The nanobody in this study covered a largely helical patch on a bacterial SprT-like family protein, together with the short strands and loops at its edges. Nonpolar side chains lay across much of this surface, interrupted by a glutamine near the middle and flanked by charged groups. All structures and binding outcomes described here came from computation, and none was measured.

Target sequence: MSREDAAARRLYAWEDRVVAPRDTSLVPFAQLQALVDHVWAAEGLRFPPRVRPLPRQARRTVARATRLAIEAPPELPSWVLLHELAHAMTSTAEGESAGHGPAFVGLYLGLLVRHARMPEAELVASLRTAGIDIDLAARPAFLG

Starting nanobody: EVQLVESGGGLVQAGGSLRLSCVASGITSNSPLMAWYRQPPGNERDWVATIFNDISLYADSVKGRFTVSRDNAKNTLYLQMNSLEPEDTATYYCWDSLNKIWGQGTLVTVSS

A model of the two together, with the target as the first chain:
């Protein structure tokens, strides 16, 4: 199993245990772009990704993101949207990605704390117990 | 059992104001995301405004005129509607994302 696959599996297990129980809110599609724009601007960023429908053939995927777009189902948990925003923040328009590495985790943690109001100390402690590395100094990939 | 009850609708002249309330009963207190939708006569239900924790979001058609807020102690979501236009005529519904429930709706009619 690759380091990327192992990192993703560990993070998904942590999310199921720690993140999902803390935020059971469901965001209908009509609201997603407004929430993306708000969060992106609140993080001091310009040119947010565009929300669009998840293709029918990809509907077994919860959601997915590039720097430029977030593809989402008719409704999406709010914490999943923040997860996809962290992907957009750690991706470039050319398709480079941090995957689920420490830079992704650092930015994602910040989004969960600031926008989902999750307790930072508990999130950090649980990430470390799960063996997940955090880059608390991570910055969006497209900033110089 | 969780229920949402909207109130505050009525007939108002264009340019006027109304304040809608949505009272939640049961176990819905502290839902992190609640929203207002509206259904104009003969049309589909459209998103109006959302409150998500400390974040307030608005559809483009209502930005600057409508304000969403809530009082967690009273389990009440509010929609302050100012500078009302005939196009705002609709049944307004409250929605709770946690329990995935709608209220019964309250009719707002804006006369020209």
């Amino acid at each position: 199993m690759s380091r990327e696959d192992a990192a993703a599996r560990r993070l998904y297990a942590w999310e199921d245990r720690v993140v999902a129980p803390r935020d059971t809110s469901l965001v209908p599609f009509a609201q997603l772009q407004a929430l993306v724009d708000h969060v992106w601007a609140a993080e001091g960023l310009r040119f947010p990704p565009r929300v669009r429908p998840l293709p029918r053939q990809a509907r077994r995927t919860v959601a997915r993101a590039t720097r430029l777009a977030i593809e989402a189902p008719p409704e999406l948990p709010s914490w999943v949207l923040l997860h996809e925003l962290a992907h957009a923040m750690t991706s470039t328009a050319e398709g480079e990605s941090a995957g689920h590495g420490p830079a992704f985790v650092g930015l994602y943690l910040g989004l969960l704390v600031r926008h989902a109001r999750m307790p930072e100390a508990e999130l950090v402690a649980s990430l470390r117990t799960a063996g997940i590395d955090i880059d608390l100094a991570a910055r969006p990939a497209f900033l110089g | 059992e969780v229920q949402l009850v909207e109130s505050g609708g009525g007939l108002v002249q264009a340019g006027g104001s109304l304040r809608l309330s949505c009272v939640a009963s049961g176990i819905t207190s502290n839902s992190p995301l609640m929203a207002w939708y509206r259904q104009p006569p003969g049309n589909e239900r459209d998103w109006v405004a959302t409150i998500f924790n400390d974040i307030s979001l608005y559809a483009d058609s209502v930005k600057g005129r409508f304000t969403v807020s809530r009082d967690n102690a009273k389990n009440t979501l509010y929609l302050q509607m100012n500078s009302l236009e005939p196009e705002d005529t609709a049944t307004y519904y409250c929605w709770d994302s946690l329990n995935k429930i709608w209220g019964q709706g309250t009719l707002v009619t804006v006369s020209s």

Residues are numbered sequentially along each chain, not by an antibody scheme. In the starting model, the binder's Y37 and T50 hydrogen-bonded to target Q31, while framework residue W47 lay against target A30, Q31 and A34. From the binder's CDR2, F52, I55 and L57 together covered target A34, L35, H38 and S78, N53 bonded to the backbone of target H115, and D54 formed a salt bridge with target R117. In CDR1, L33 rested on target V27. In CDR3, W95 met target P28, and K100 lay along target L26 and paired with target E75.

Each round introduced several substitutions into the best design so far, called the template, and was judged against it.

## Round 1: positions 33 and 57

Changing L to S at position 33 and L to E at position 57 was predicted to destabilize the complex greatly. The variant could not be placed reliably on the target, so its contacts were unknown. In the template, binder L33 had covered target V27, and binder L57 had lain across target A34, L35 and H38. Serine offers little nonpolar surface, and glutamate is costly to strip of water, so either could have spoiled a hydrophobic contact. The starting design remained the template.

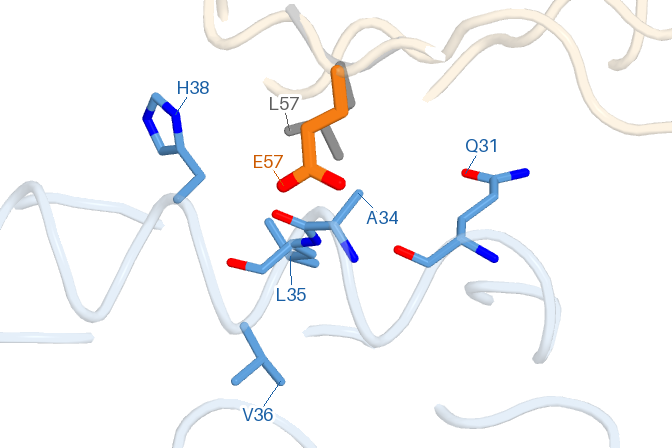
L to E at position 57, with the variant laid onto the earlier design's pose, showing the old side chain in gray, the new one in orange and target Q31, A34, L35, V36 and H38 in blue. Each close-up shows one of several predicted models, with close polar atoms joined by dashes; some don't hold up in repeat predictions, and the text doesn't count them.

## Round 2: positions 32 and 98

The pairing of P to N at position 32 with L to K at position 98 was computed to be favorable. Both sites were peripheral. Binder P32 had grazed target D23 and S25, and asparagine did the same while also brushing target R22. Binder L98 had skimmed target T24, whereas lysine kept no steady contact. Nearby, binder S97 gained a hydrogen bond to the backbone of target L26. That bond, or the better fit of polar residues to an exposed rim, may have helped. Both substitutions entered the template.

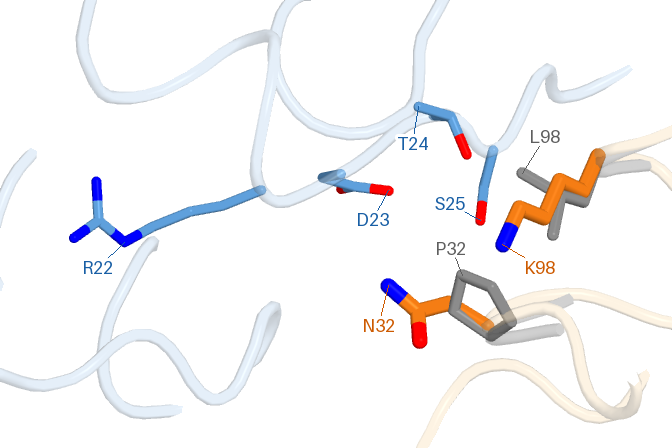
P to N at position 32 and L to K at position 98, with target R22, D23, T24 and S25.

## Round 3: positions 55, 97 and 98

Three substitutions, I to L at position 55, S to G at position 97 and K to R at position 98, were together predicted to destabilize the complex. Binder I55 had reached both L35 and H38 of the target, but leucine, which branches farther from the backbone, retained only H38. Binder G97 still bonded to target L26, backbone to backbone, and R98 lightly met target T24 and S25. Binder N32 even gained a hydrogen bond to target D23. Poorer nonpolar packing or a more flexible CDR3 may have outweighed these additions, and the template was kept.

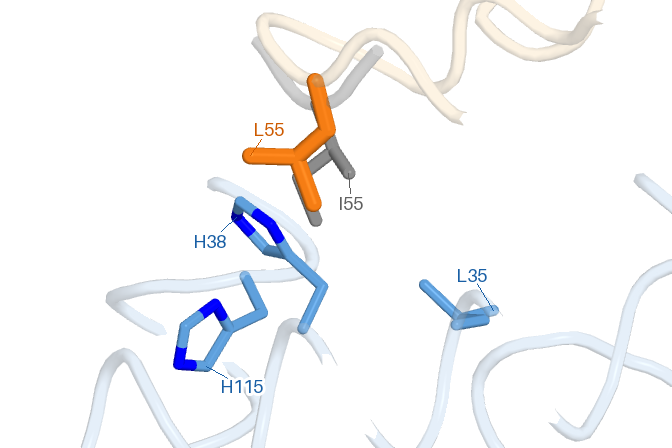
I to L at position 55, with target L35, H38 and H115.

## Round 4: positions 32, 50 and 52

A strongly unfavorable result was computed for N to E at position 32, T to D at position 50 and F to E at position 52. No dependable binding arrangement emerged. Previously, binder T50 had both packed against and hydrogen-bonded to target Q31, F52 had leaned on target S78, and N32 had skirted target R22, D23 and S25. Placing carboxylates at 50 and 52 probably demanded the burial of charge without a compensating partner. None of the substitutions was retained.

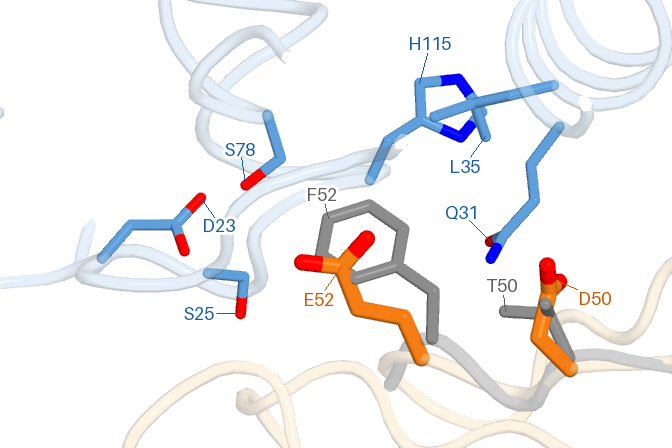
F to E at position 52 and T to D at position 50, with the variant laid onto the earlier design's pose beside target D23, S25, Q31, L35, S78 and H115.

## Round 5: positions 32, 54 and 57

With N to I at position 32, D to G at position 54 and L to F at position 57, the complex was predicted to be far less stable. Its geometry was too uncertain to read. Glycine could not have preserved the salt bridge from binder D54 to target R117, and it may also have loosened CDR2. Phenylalanine added bulk where binder L57 had fitted against target A34, L35 and H38, and isoleucine put a nonpolar group at the polar rim. This round could not separate these effects, and the template stood.

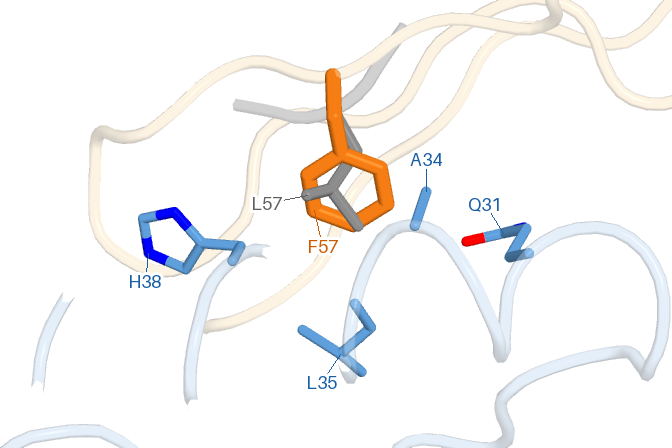
L to F at position 57, with target Q31, A34, L35 and H38.

## Round 6: positions 30, 32 and 52

Substituting N to M at position 30, N to P at position 32 and F to L at position 52 was predicted to stabilize the complex. Binder F52 had rested on target S78, while the smaller leucine made light contact with target S25, V27, L35 and S78. Position 30 had no steady partner before or after, and the restored proline only brushed target S25. Binder S97 lost its bond to target L26. Leucine may have let the surfaces settle together more easily, but the contacts gave no clear explanation. This variant became the template.

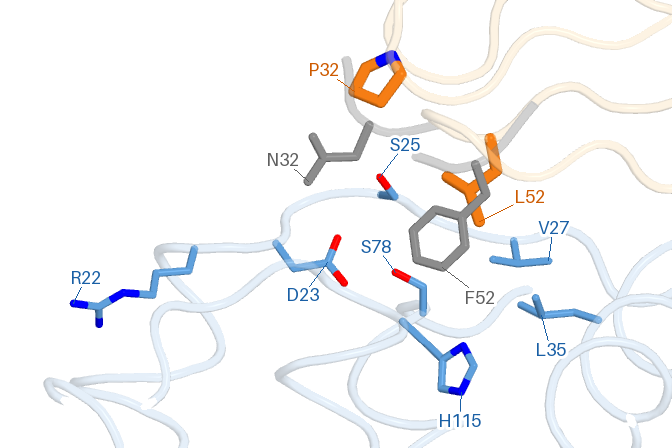
F to L at position 52 and N to P at position 32, with target R22, D23, S25, V27, L35, S78 and H115.

## Round 7: positions 33 and 97

The combination of L to P at position 33 and S to T at position 97 was computed to be unfavorable. Binder P33 lay against target S25 instead of V27, and threonine at 97 grazed target L26 much as serine had. Farther away, binder W47 lost its contact with target A30, and binder W95 its contact with target P28. Proline is short and constrains the backbone, so it plausibly gave up the leucine's nonpolar fit and disturbed neighboring packing. The template was unchanged.

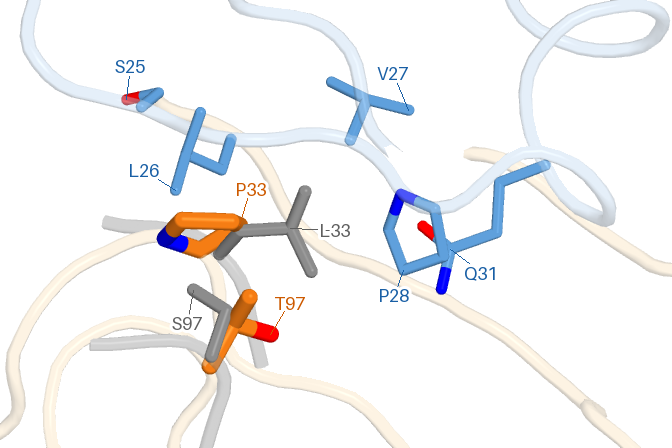
L to P at position 33 and S to T at position 97, with target S25, L26, V27, P28 and Q31.

## Round 8: positions 32, 35 and 99

Next came P to N at position 32, A to S at position 35 and N to R at position 99, a set computed to be favorable. Binder A35 had only just reached target Q31, but serine formed a hydrogen bond to it. A glutamine amide can both donate and accept hydrogen bonds, and a small hydroxyl can satisfy it with little added bulk. Position 32 still skimmed target S25, position 99 still lacked a steady partner, and binder W47 lost contact with target A30. The new bond was the most visible candidate for the gain, though it was not tested alone. All three substitutions were carried forward.

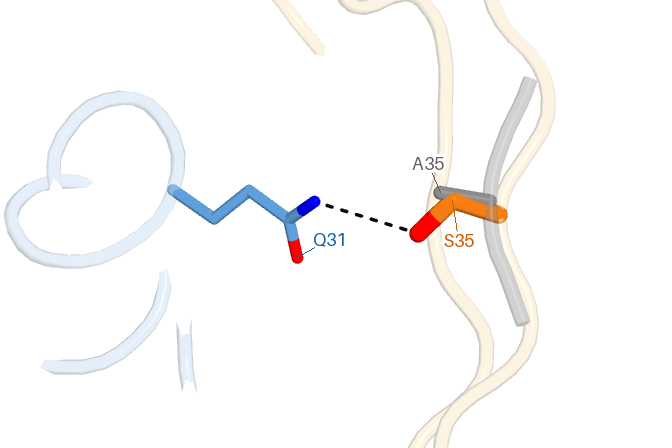
A to S at position 35, with target Q31.

## Round 9: positions 32, 54 and 55

N to H at position 32, D to E at position 54 and I to Y at position 55 were predicted to destabilize the complex severely. Yet binder Y55 kept the contacts with target L35 and H38, and added packing and a hydrogen bond to target H115. Binder E54 preserved the salt bridge to target R117, although it no longer lay against that residue, and H32 brushed target S25 as before. The contacts did not account for so large a loss, though the longer side chains may have crowded CDR2. The template was retained.

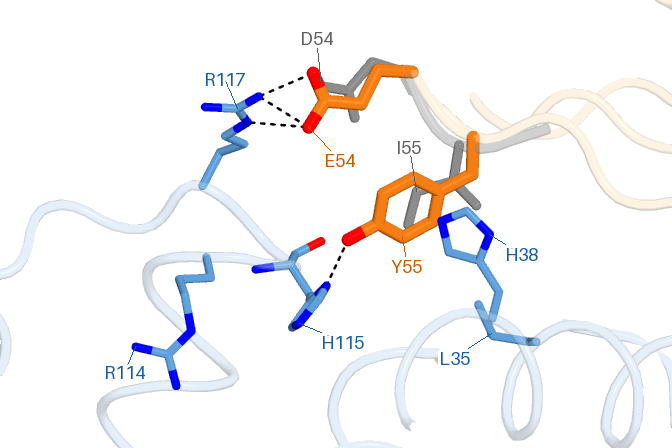
I to Y at position 55 and D to E at position 54, with target L35, H38, R114, H115 and R117.

## Round 10: positions 32 and 57

Introducing N to P at position 32 and L to F at position 57 left the predicted stability essentially unchanged. Binder F57 kept target A34 and L35 and exchanged H38 for Q31, while position 32 still grazed target S25. Binder I55 shifted from target L35 toward H115, and binder T50 no longer packed against target Q31. The ring appeared to redistribute contacts without improving them, which also suggested that F57 alone had not caused the loss in round 5. The template stayed in place.

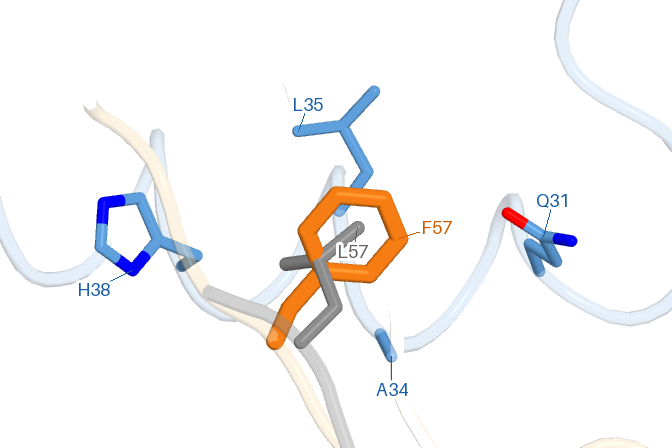
L to F at position 57, with target Q31, A34, L35 and H38.

## Round 11: positions 35 and 100

For S to N at position 35 and K to R at position 100, the computed outcome was highly unfavorable. Binder N35 still hydrogen-bonded to target Q31, and R100 still paired with target E75. At the rim, the binder's L33, S97 and K98 even gained contacts with target S25, L26 and T24, respectively. However, packing was lost between binder T50 and target Q31, and between binder W95 and target P28. The larger side chains may have kept their polar partners at the expense of a close central fit. Neither substitution was adopted.

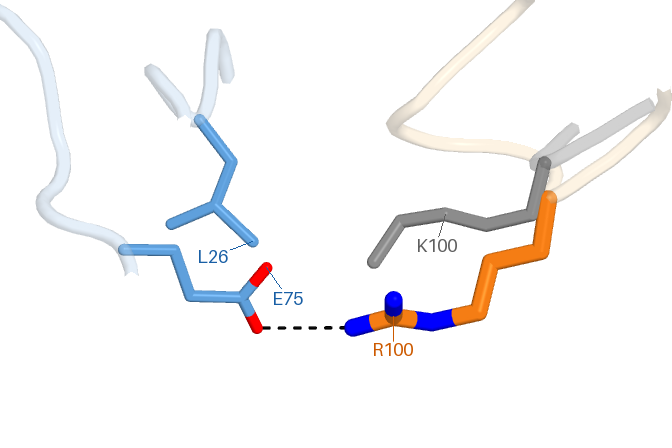
K to R at position 100, with target L26 and E75.

## Round 12: positions 32, 58 and 99

Predicted stability fell with N to P at position 32, Y to L at position 58 and R to N at position 99. Little changed locally: position 32 skimmed target S25, position 58 skimmed target A34, and position 99 made no steady contact. Binder W47 regained target A30, while binder I55 lost target L35. That same loss had accompanied a neutral result in round 10, so the contacts left the decline unexplained. The template was kept.

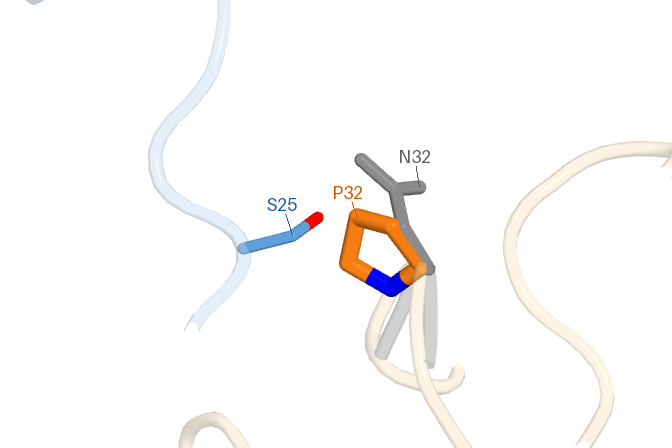
N to P at position 32, with target S25.

## Round 13: positions 54 and 57

D to P at position 54, together with L to F at position 57, was computed to be roughly neutral. Proline gave up the salt bridge to target R117 but nestled against target H115, A116 and R117. Binder F57 covered target Q31 as well as A34, L35 and H38, while binder T50 again lost its packing against Q31. The salt bridge was thus dispensable in this model, perhaps because a rigid, closely fitting residue made up for it. The template did not change.

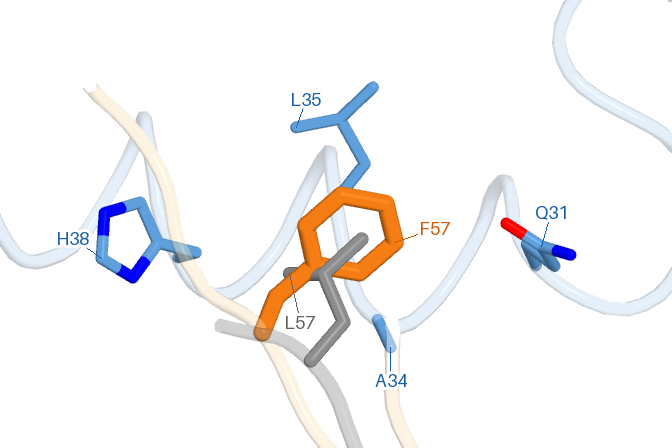
L to F at position 57, with target Q31, A34, L35 and H38.

## Round 14: positions 33, 52 and 56

A large destabilization was predicted for L to F at position 33, L to A at position 52 and S to L at position 56. The variant found no convincing placement on the target. In the template, binder L33 had covered target V27, L52 had come to rest on target L35, and S56 had grazed target H38. Phenylalanine may have overfilled the first site while alanine left a gap at the second, since hydrophobic packing depends on size as well as chemistry. The substitutions were discarded.

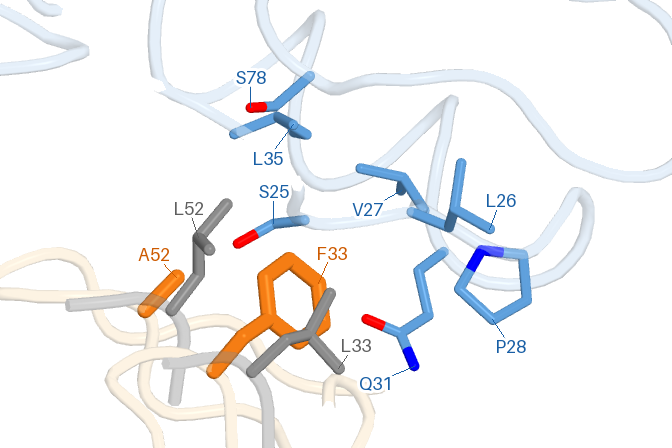
L to F at position 33 and L to A at position 52, with target S25, L26, V27, P28, Q31, L35 and S78.

## Round 15: positions 33, 52 and 56

The set of L to R at position 33, L to F at position 52 and S to T at position 56 was computed to be very unfavorable. No trustworthy model of the complex resulted. Phenylalanine at 52, where leucine met target L35, had been accommodated in earlier templates, and threonine was a modest change at a position that only brushed target H38. Suspicion therefore fell mainly on binder R33, a long, charged side chain facing the nonpolar target V27. The template was left as it was.

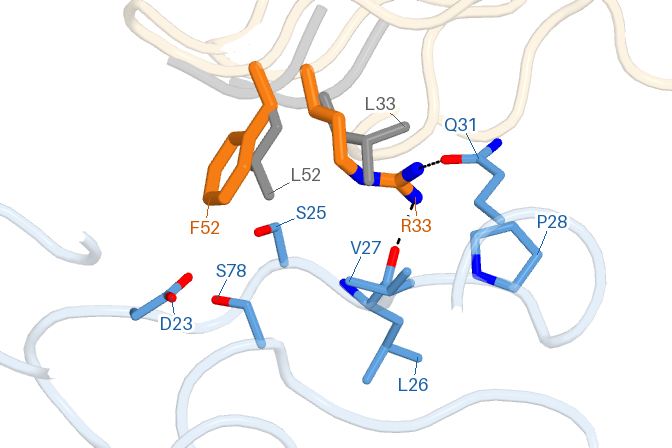
L to R at position 33 and L to F at position 52, with target D23, S25, L26, V27, P28, Q31 and S78.

## The resulting design

The template from round 8 was the best design overall. It had a confidently modelled interface and was predicted to form a far more stable complex than the starting nanobody, from which it differed by M30, N32, S35, L52, K98 and R99.

Final sequence: EVQLVESGGGLVQAGGSLRLSCVASGITSMSNLMSWYRQPPGNERDWVATILNDISLYADSVKGRFTVSRDNAKNTLYLQMNSLEPEDTATYYCWDSKRKIWGQGTLVTVSS

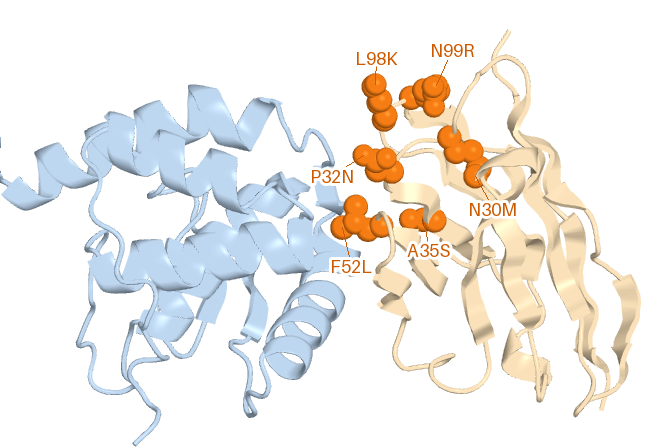
The whole final complex, with the target in pale blue, the binder in pale orange and the side chains that differ from the start as orange spheres.

## What the predictions favored

The predictions favored a binder that surrounded target Q31 with neutral hydrogen-bonding groups, supplied by S35, Y37 and T50, and enclosed these in well-fitted nonpolar side chains. The binder's L33 covered target V27, W95 covered target P28, W47 lay against target Q31 and A34, and L52, I55 and L57 shared the helical face at target A34, L35 and H38. Position 57 also accepted phenylalanine, whereas every variant that replaced L33 or I55 was computed to be less favorable, albeit always alongside other substitutions.

At the edges, the models favored keeping binder K100 opposite target E75, and either aspartate or proline at binder position 54 beside target R117. They disfavored variants that put charge into the central patch, shrank its hydrophobic side chains to serine or alanine, or enlarged polar residues that already reached their partners. Extra hydrogen bonds at the rim did not reliably help, and were no apparent substitute for a close fit at the center.